An exposed β-strand poses a double problem for a binder: its backbone needs hydrogen-bond partners, while its side chains need a complementary surface. This site, on a single-stranded DNA-binding protein from Undibacterium, combined such a strand with a neighbouring sheet face and a short helix.

Target sequence: MIDGIVAGRMYGVAETRSGQSGSVYVTCKLKVATDEGDTIMCNVITFQQSVRSALMALGDGESVCLSGALTPKVWTDKQGNTRPAIDLIAHAILNVQRGQ

Starting minibinder, 94 residues: GLVEYTVNLPISVPVGGKTREHVFNFPVEIEQEGEELTDKEEIKLLEKILKRLQQEADKIRAKAGEDPEYARKLLAKLGPFIAWTKRRIRRLRQ

Here is the predicted structure of the unmutated complex.
């Protein structure tokens, strides 16, 4: 198991979903910048109510820091190139929002 | 001028078949000139966040005897964010 922190920006907004057992979960996508300047997509799923609520309050482009279980993924783009991605089951969130 | 940021860190801790929730929620103020944070302004913000999170960890350790399993699990979830904040500050200073 890989536990880690992913910090990035919301790509679109979070969506509430239902699982087979009737459990409620939230999905979202993050854009994550690497040190080389490249961007990796992170596919987030969370079942924790507090993390779900916090993600649903974020708009497109807002910064977020998530902790959870990481799964490295690969996918093939339309040109046939192998691209990296990260799947994250988020268990905790650090949110820093500017006030009025 | 002074800009206020709200820090929110809700943590769910599974203990003995139940889930306890601990929410860290606090304001931090910094001097900021524009709409976007400069690296120097971000460092100041993160330093204040770090100090507050370390104080929260100290409070948890001081009360750990009341519920040691809860304190251990809560600190285990808080610690990675403290470590990440420190690392982010170091990177911004480079």
């Amino acid at each position: 198991m890989i536990d880690g922190i992913v910090a990035g920006r919301m790509y679109g907004v979070a969506e509430t979903r239902s699982g087979q057992s009737g459990s409620v979960y939230v999905t979202c996508k993050l854009k994550v910048a690497t040190d080389e300047g490249d961007t990796i997509m992170c596919n987030v799923i969370t079942f924790q109510q507090s993390v779900r609520s916090a993600l649903m309050a974020l708009g497109d482009g807002e910064s977020v820091c998530l902790s959870g279980a990481l799964t490295p993924k690969v996918w093939t783009d339309k040109q046939g190139n192998t691209r990296p991605a990260i799947d994250l089951i988020a268990h905790a969130i650090l949110n820093v929002q500017r006030g009025q | 001028g002074l800009v206020e940021y709200t820090v929110n860190l809700p943590i769910s801790v599974p203990v003995g078949g139940k889930t306890r929730e601990h929410v860290f929620n606090f304001p931090v103020e910094i001097e900021q000139e524009g709409e976007e944070l400069t690296d120097k302004e971000e460092i100041k913000l993160l330093e204040k966040i770090l100090k507050r999170l370390q104080q929260e960890a100290d409070k948890i350790r001081a009360k750990a005897g009341e519920d040691p399993e809860y304190a251990r699990k809560l600190l285990a979830k808080l610690g990675p964010f403290i470590a990440w904040t420190k690392r982010r500050i170091r990177r911004l200073r480079q």

All structures and changes in binding described here were computed, not measured. In the starting model, the binder's first strand paired with the target's C-terminal strand, and its second helix lay over target Ile5, Ala7 and Cys65. Each mutant was built on and compared with the reference, the best design up to that point.

## Mutant 1: position 19

In the prediction, p.Thr19Ile seemed to leave affinity intact. Neither side chain at this position in the binder's second strand touched the target consistently, so the added hydrophobicity apparently had nothing to act on. The reference stayed.

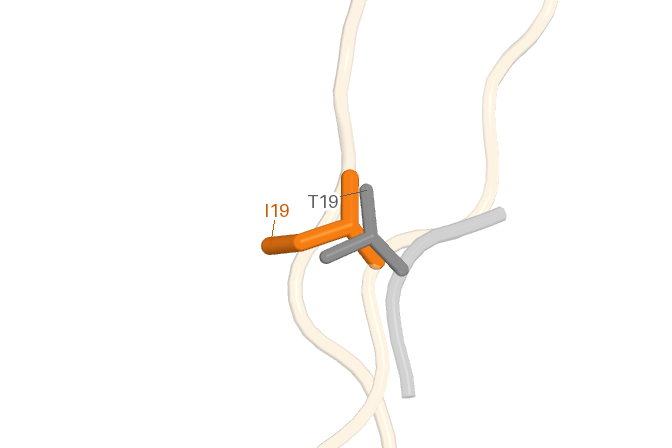
Binder change p.Thr19Ile, old side chain gray and new orange, with no target residue (otherwise blue) near enough to draw. Here and below, any dashes link polar atoms that lie close in one sampled model; a bond that most other predictions lack is treated as absent in the text.

## Mutant 2: positions 3, 7 and 84

The predicted effect of p.Val3Tyr/p.Val7Pro/p.Trp84Leu on binding was strongly negative, and the mutant was dropped. No reliable complex emerged. Binder Val3 had rested against target Arg98, Val7 against Val96, and Trp84 against Ile5, Ala7 and Cys65. Proline lacks an amide hydrogen and suits strands poorly, making it a suspect, though an unproven one.

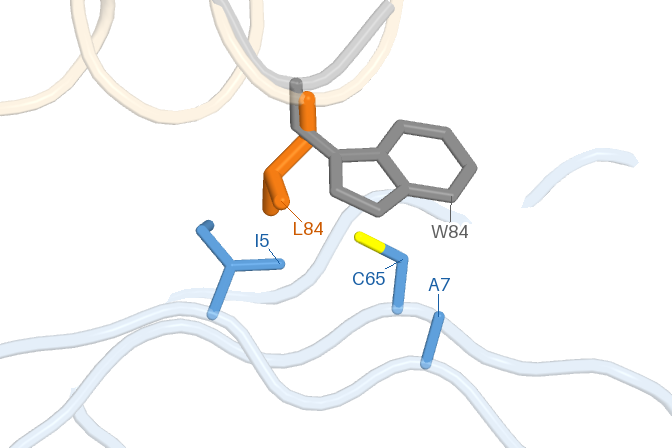
The p.Trp84Leu change, overlaid on the earlier pose, beside target Ile5, Ala7 and Cys65.

## Mutant 3: position 81

My read on p.Phe81Gln from the model: probably a large loss in affinity. Binder Phe81 reached from the second helix to target Ile5, Cys65, Ser67, Ala92, Ile93 and Leu94. With glutamine the docking became uncertain, presumably because a flexible amide could not replace a ring on this largely nonpolar patch. Phenylalanine stayed.

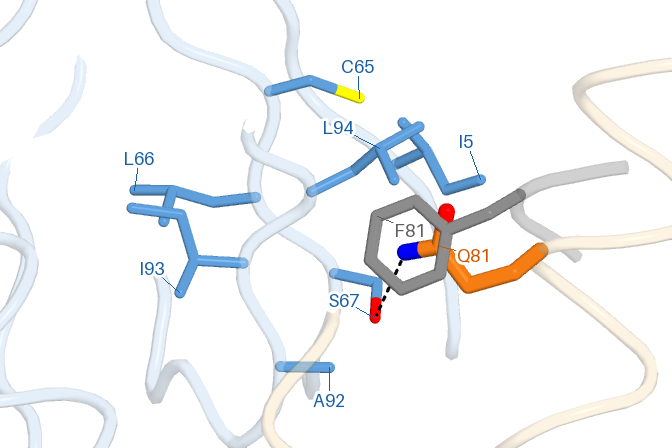
The p.Phe81Gln change among target Ile5, Cys65 to Ser67 and Ala92 to Leu94.

## Mutant 4: position 45

The p.Leu45Met change seemed to preserve computed affinity. In the binder's first helix, Leu45 only grazed target Val96. Methionine made fuller contact, but binder Ile49 lost its own, so one may simply have replaced the other. Leucine was retained.

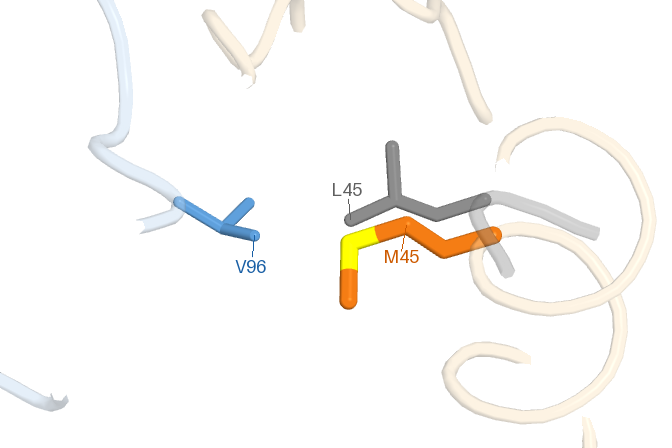
The p.Leu45Met change next to target Val96.

## Mutant 5: positions 6 and 84

The modelled effect of p.Thr6Asp/p.Trp84His was positive, and this became the reference. Binder Asp6 kept threonine's main-chain hydrogen bond to target Gln97. The smaller His84 still covered target Ile5 and Cys65 but gave up Ala7, while binder Ser12 gained contact with target His91. These contacts did not clearly explain the gain or assign it to either change.

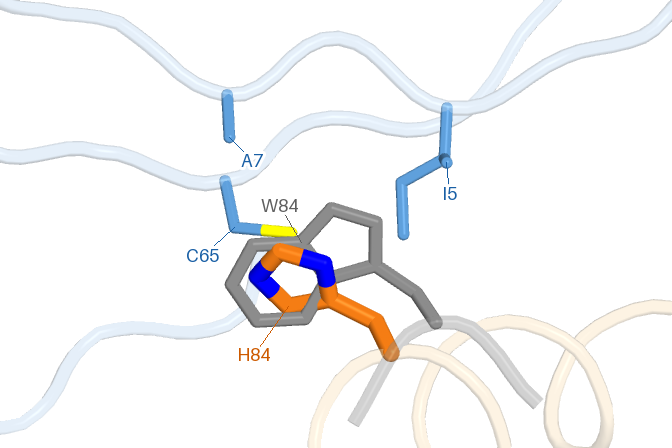
The p.Trp84His change over target Ile5, Ala7 and Cys65.

## Mutant 6: positions 23, 35 and 85

I read the prediction for p.Val23Thr/p.Glu35Lys/p.Thr85Val as a probable loss in affinity, and it was not kept. Binder Lys35 held the backbone hydrogen bond to target Arg98, but replaced a salt bridge with like charges. Thr23 lost valine's marginal contact with target Ser50, and Val85, like threonine, only brushed Leu94. Binder Ser12, Thr19 and Glu21 also lost interactions, so charge reversal was only one candidate cause.

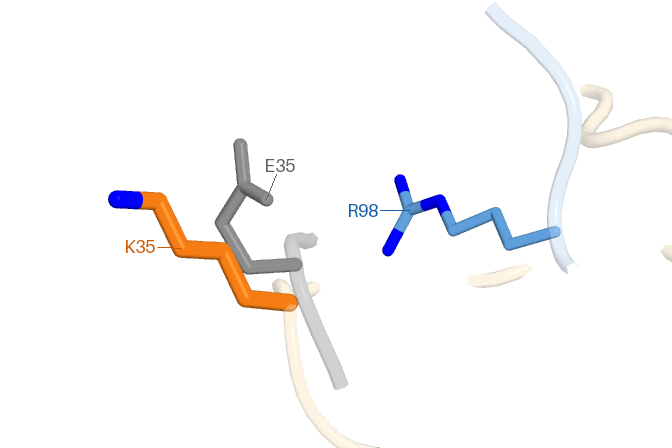
The p.Glu35Lys change beside target Arg98.

## Mutant 7: positions 4 and 81

Together, p.Glu4Leu/p.Phe81Val seemed to diminish predicted affinity sharply, leaving no dependable pose, and were discarded. Binder Glu4 had bonded to target Gly99 through its backbone, which leucine could also do in principle. I suspected Val81 more: although nonpolar, it was probably too short to span the patch that phenylalanine covered.

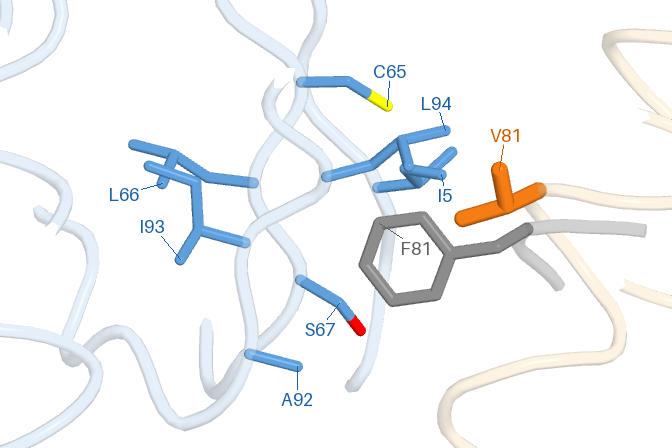
The p.Phe81Val change, overlaid on the earlier pose, among target Ile5, Cys65 to Ser67 and Ala92 to Leu94.

## Mutant 8: position 9

The computed effect of p.Leu9Phe was neutral. In the binder's pairing strand, leucine lay against target Leu94, and phenylalanine reached Ile93 as well. There was evidently room for a ring but no clear reward, and the reference stood.

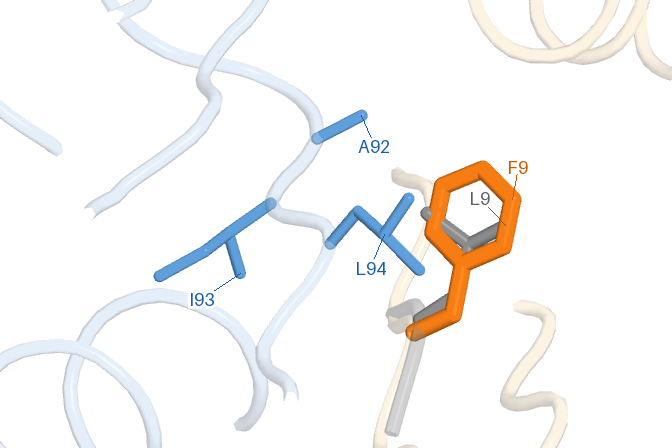
The p.Leu9Phe change against target Ala92, Ile93 and Leu94.

## Mutant 9: positions 9 and 45

For p.Leu9Ser/p.Leu45Arg, my reading of the model was a probable large loss in affinity. The binder found no convincing placement. Its two leucines had lain against target Leu94 and, marginally, Val96; a small hydroxyl and a charge would both suit those hydrophobic partners poorly. Neither change was kept.

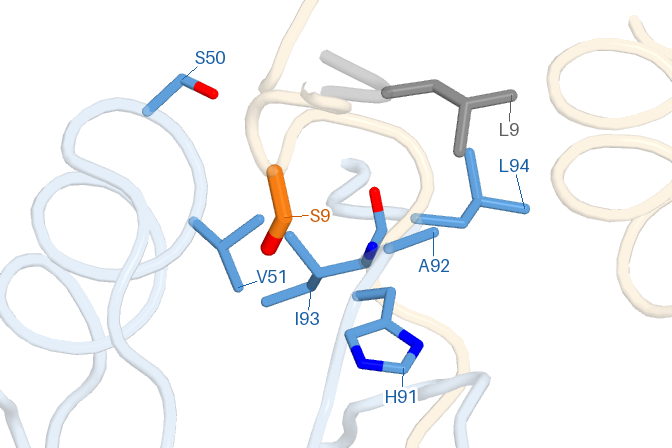
The p.Leu9Ser change, overlaid on the earlier pose, near target Ser50, Val51 and His91 to Leu94.

## Mutant 10: positions 10, 21 and 77

The combination p.Pro10Leu/p.Glu21His/p.Lys77Phe seemed to leave modelled affinity intact and was not adopted. Binder Leu10 kept proline's interactions with target Ser50 and Ile93 and added Val51. His21 still hydrogen-bonded to target Ser50, though no longer to its backbone, and Phe77 lost lysine's faint contact with His91. Binder Tyr5 and Ser12 also shed contacts, so gains and losses may have cancelled.

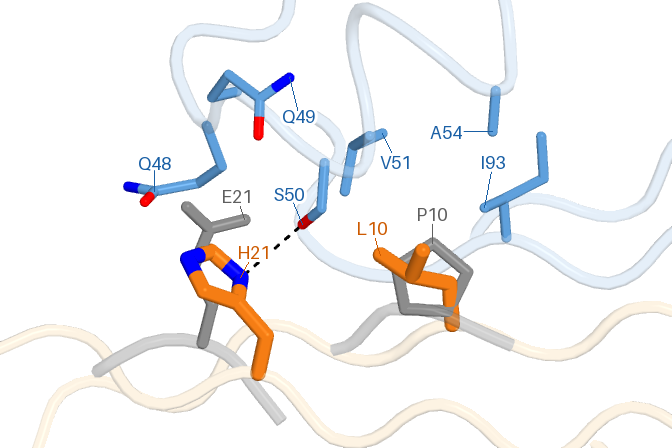
The p.Pro10Leu and p.Glu21His changes near target Gln48 to Val51, Ala54 and Ile93.

## Mutant 11: position 10

The effect of p.Pro10Ala on predicted binding was positive, making it the new reference. Alanine kept the contact with target Ser50 and the main-chain bond to Ile93, but stopped packing against Ile93. Binder Asn8 gained a hydrogen bond to target Asn95, while Tyr5 lost touch with Gln97. A small residue free of proline's ring constraint may have let the strands pair more comfortably.

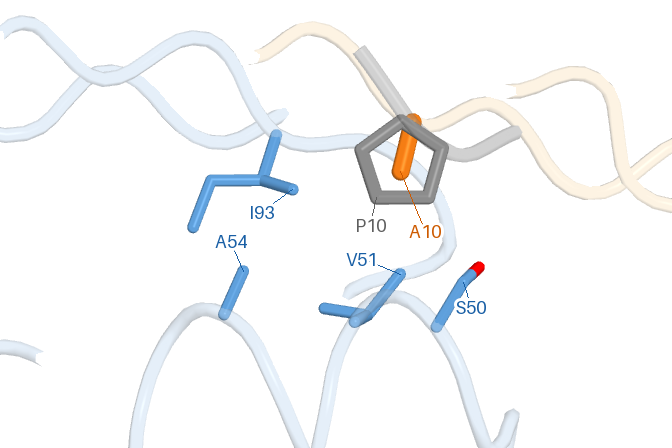
The p.Pro10Ala change near target Ser50, Val51, Ala54 and Ile93.

## Mutant 12: positions 6 and 84

My read on p.Asp6Arg/p.His84Trp: probably no real difference in computed affinity. Binder residue 6 bonded to the backbone of target Gln97 with either charge, and Trp84 regained target Ala7 alongside Ile5 and Cys65. Both positions looked tolerant, although opposing effects could have been hidden. Asp6 and His84 remained.

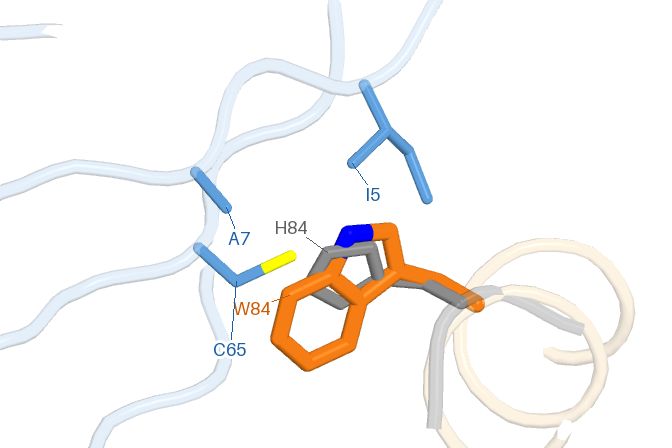
The p.His84Trp change over target Ile5, Ala7 and Cys65.

## Mutant 13: position 7

By itself, p.Val7His seemed to diminish predicted affinity greatly. Histidine still touched target Val96, but binder Ile49 no longer did, and binder Thr19 left target Gln48. A bulkier, polar ring probably disturbed the close hydrophobic packing around Val96. Valine stayed.

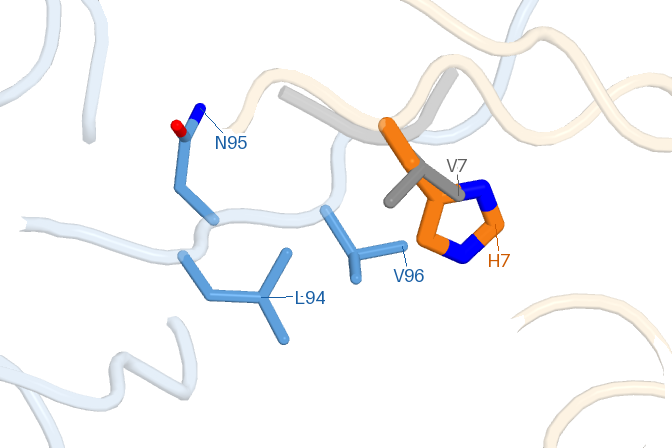
The p.Val7His change beside target Leu94, Asn95 and Val96.

## Mutant 14: positions 5, 9 and 12

The modelled effect of p.Tyr5Phe/p.Leu9Gln/p.Ser12Asp was strongly negative, and it was set aside. The binder shifted, and all three positions lost their target partners: Val96 and Arg98 for residue 5, Leu94 for residue 9, and Gln48 and His91 for residue 12. Polar contacts from binder Asn8, Glu21 and Glu35 went too. A polar residue 9 was again a plausible cause, but was not tested alone.

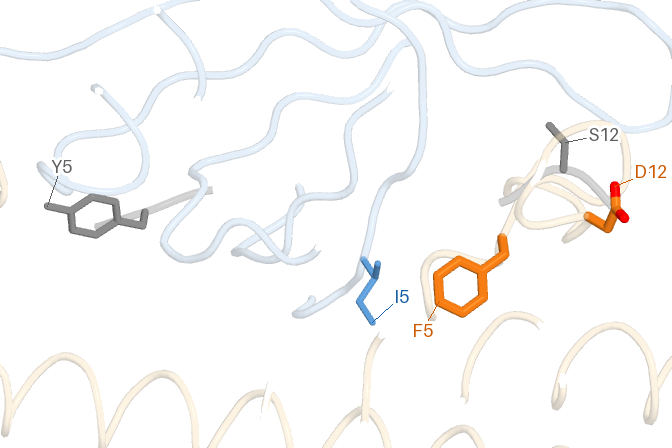
The p.Ser12Asp and p.Tyr5Phe changes, with the old binder overlaid on the new pose and target Ile5 drawn.

## Mutant 15: positions 9, 12 and 77

I read p.Leu9Val/p.Ser12Ala/p.Lys77His as a probable gain in predicted affinity, and it became the reference. Binder Val9 still met target Leu94, and Ala12 kept the Gln48 contact and main-chain pairing with His91 despite losing serine's hydroxyl bond. Where lysine had made no lasting contact, His77 hydrogen-bonded to target Ser67 and lay against it and Ala92. That was an attractive explanation, but the changes were not separated. Binder Glu21 and Phe81 lost packing against target Ser50 and Ile5, respectively.

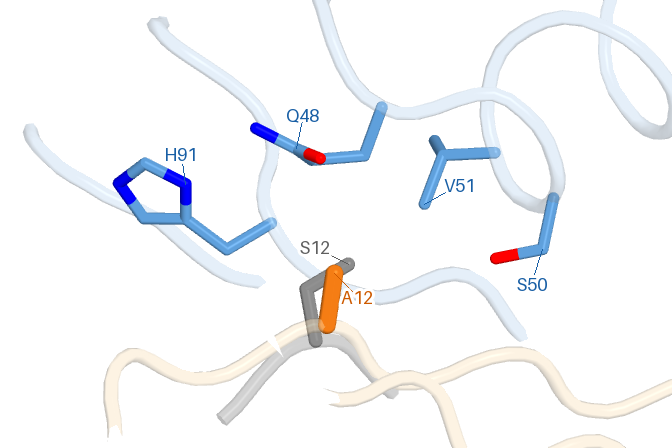
The p.Ser12Ala change near target Gln48, Ser50, Val51 and His91.

## Mutant 16: position 35

The p.Glu35Ser change seemed to leave computed affinity intact. This binder loop residue held target Arg98 by a backbone hydrogen bond before and after, suggesting that the carboxylate was dispensable here. Binder Glu21 and Phe81 recovered their lost packing without evident benefit, and glutamate stayed.

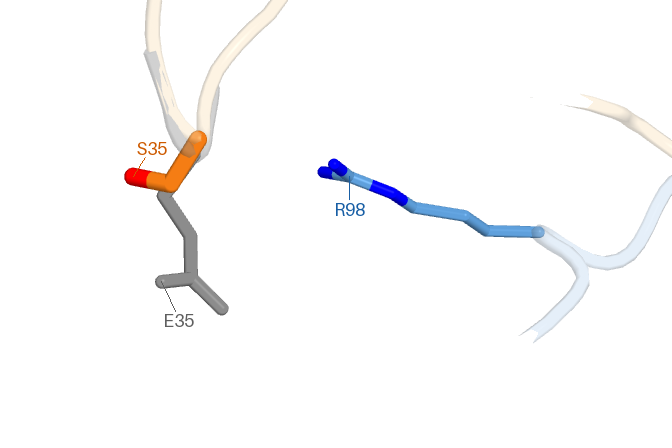
The p.Glu35Ser change beside target Arg98.

## Mutant 17: positions 10, 11 and 81

The predicted effect of p.Ala10Thr/p.Ile11Val/p.Phe81Tyr was negative, so the reference held. Binder Thr10 added packing against target Ile93, Val11 kept isoleucine's contact with Ala92, and Tyr81 formed hydrogen bonds to the backbone of Cys65, Ala92 and Ile93. However, the bond from binder Asn8 to target Asn95 disappeared, as did the contact of binder His84 with target Cys65. Burying a hydroxyl may have cost more than it returned, though no change was isolated.

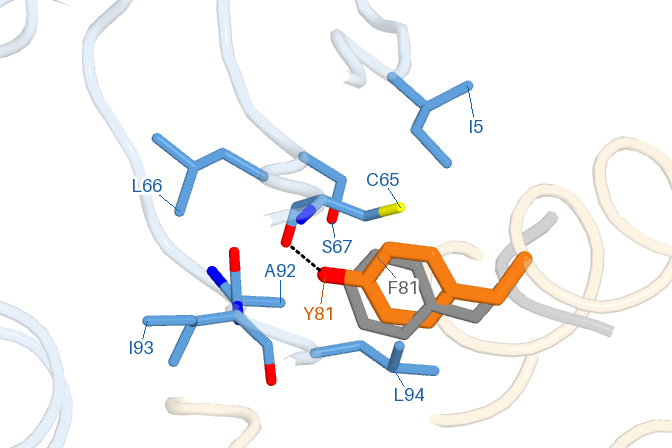
The p.Phe81Tyr change among target Ile5, Cys65 to Ser67 and Ala92 to Leu94.

## What the predictions favor

The best design was mutant 15, carrying p.Thr6Asp/p.Leu9Val/p.Pro10Ala/p.Ser12Ala/p.Lys77His/p.Trp84His. Its interface was modelled with confidence, and its predicted binding was far better than the start's.

Final sequence: GLVEYDVNVAIAVPVGGKTREHVFNFPVEIEQEGEELTDKEEIKLLEKILKRLQQEADKIRAKAGEDPEYARKLLAHLGPFIAHTKRRIRRLRQ

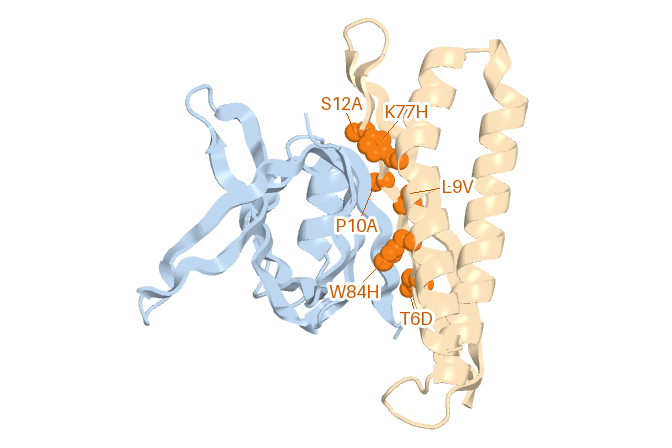
The final complex, with the target pale blue, the binder pale orange and side chains differing from the start as orange spheres.

The predictions favored a binder strand paired with the target from His91 to Gly99, through the backbone of binder residues 4, 6, 8, 10 and 12. Along it, they favored valine at 7 against target Val96, a hydrophobic residue at 9 against Leu94, and alanine at 10 near Ser50. Position 12 accepted serine or alanine, and position 6 either charge.

On the binder's second helix, they favored phenylalanine at 81 over target Cys65 and Ala92 to Leu94, histidine or tryptophan at 84 over Ile5, and possibly histidine at 77 beside Ser67. Polar contacts from binder Glu21 to target Ser50 and binder Arg91 to target Asp35 persisted at the edges.

The clearest things to avoid were glutamine at 81 and histidine at 7. Proline at 7, polar residues at 9, valine or tyrosine at 81 and lysine at 35 were also suspect, though seen only in combinations. Extra contacts alone did not reliably improve predicted binding.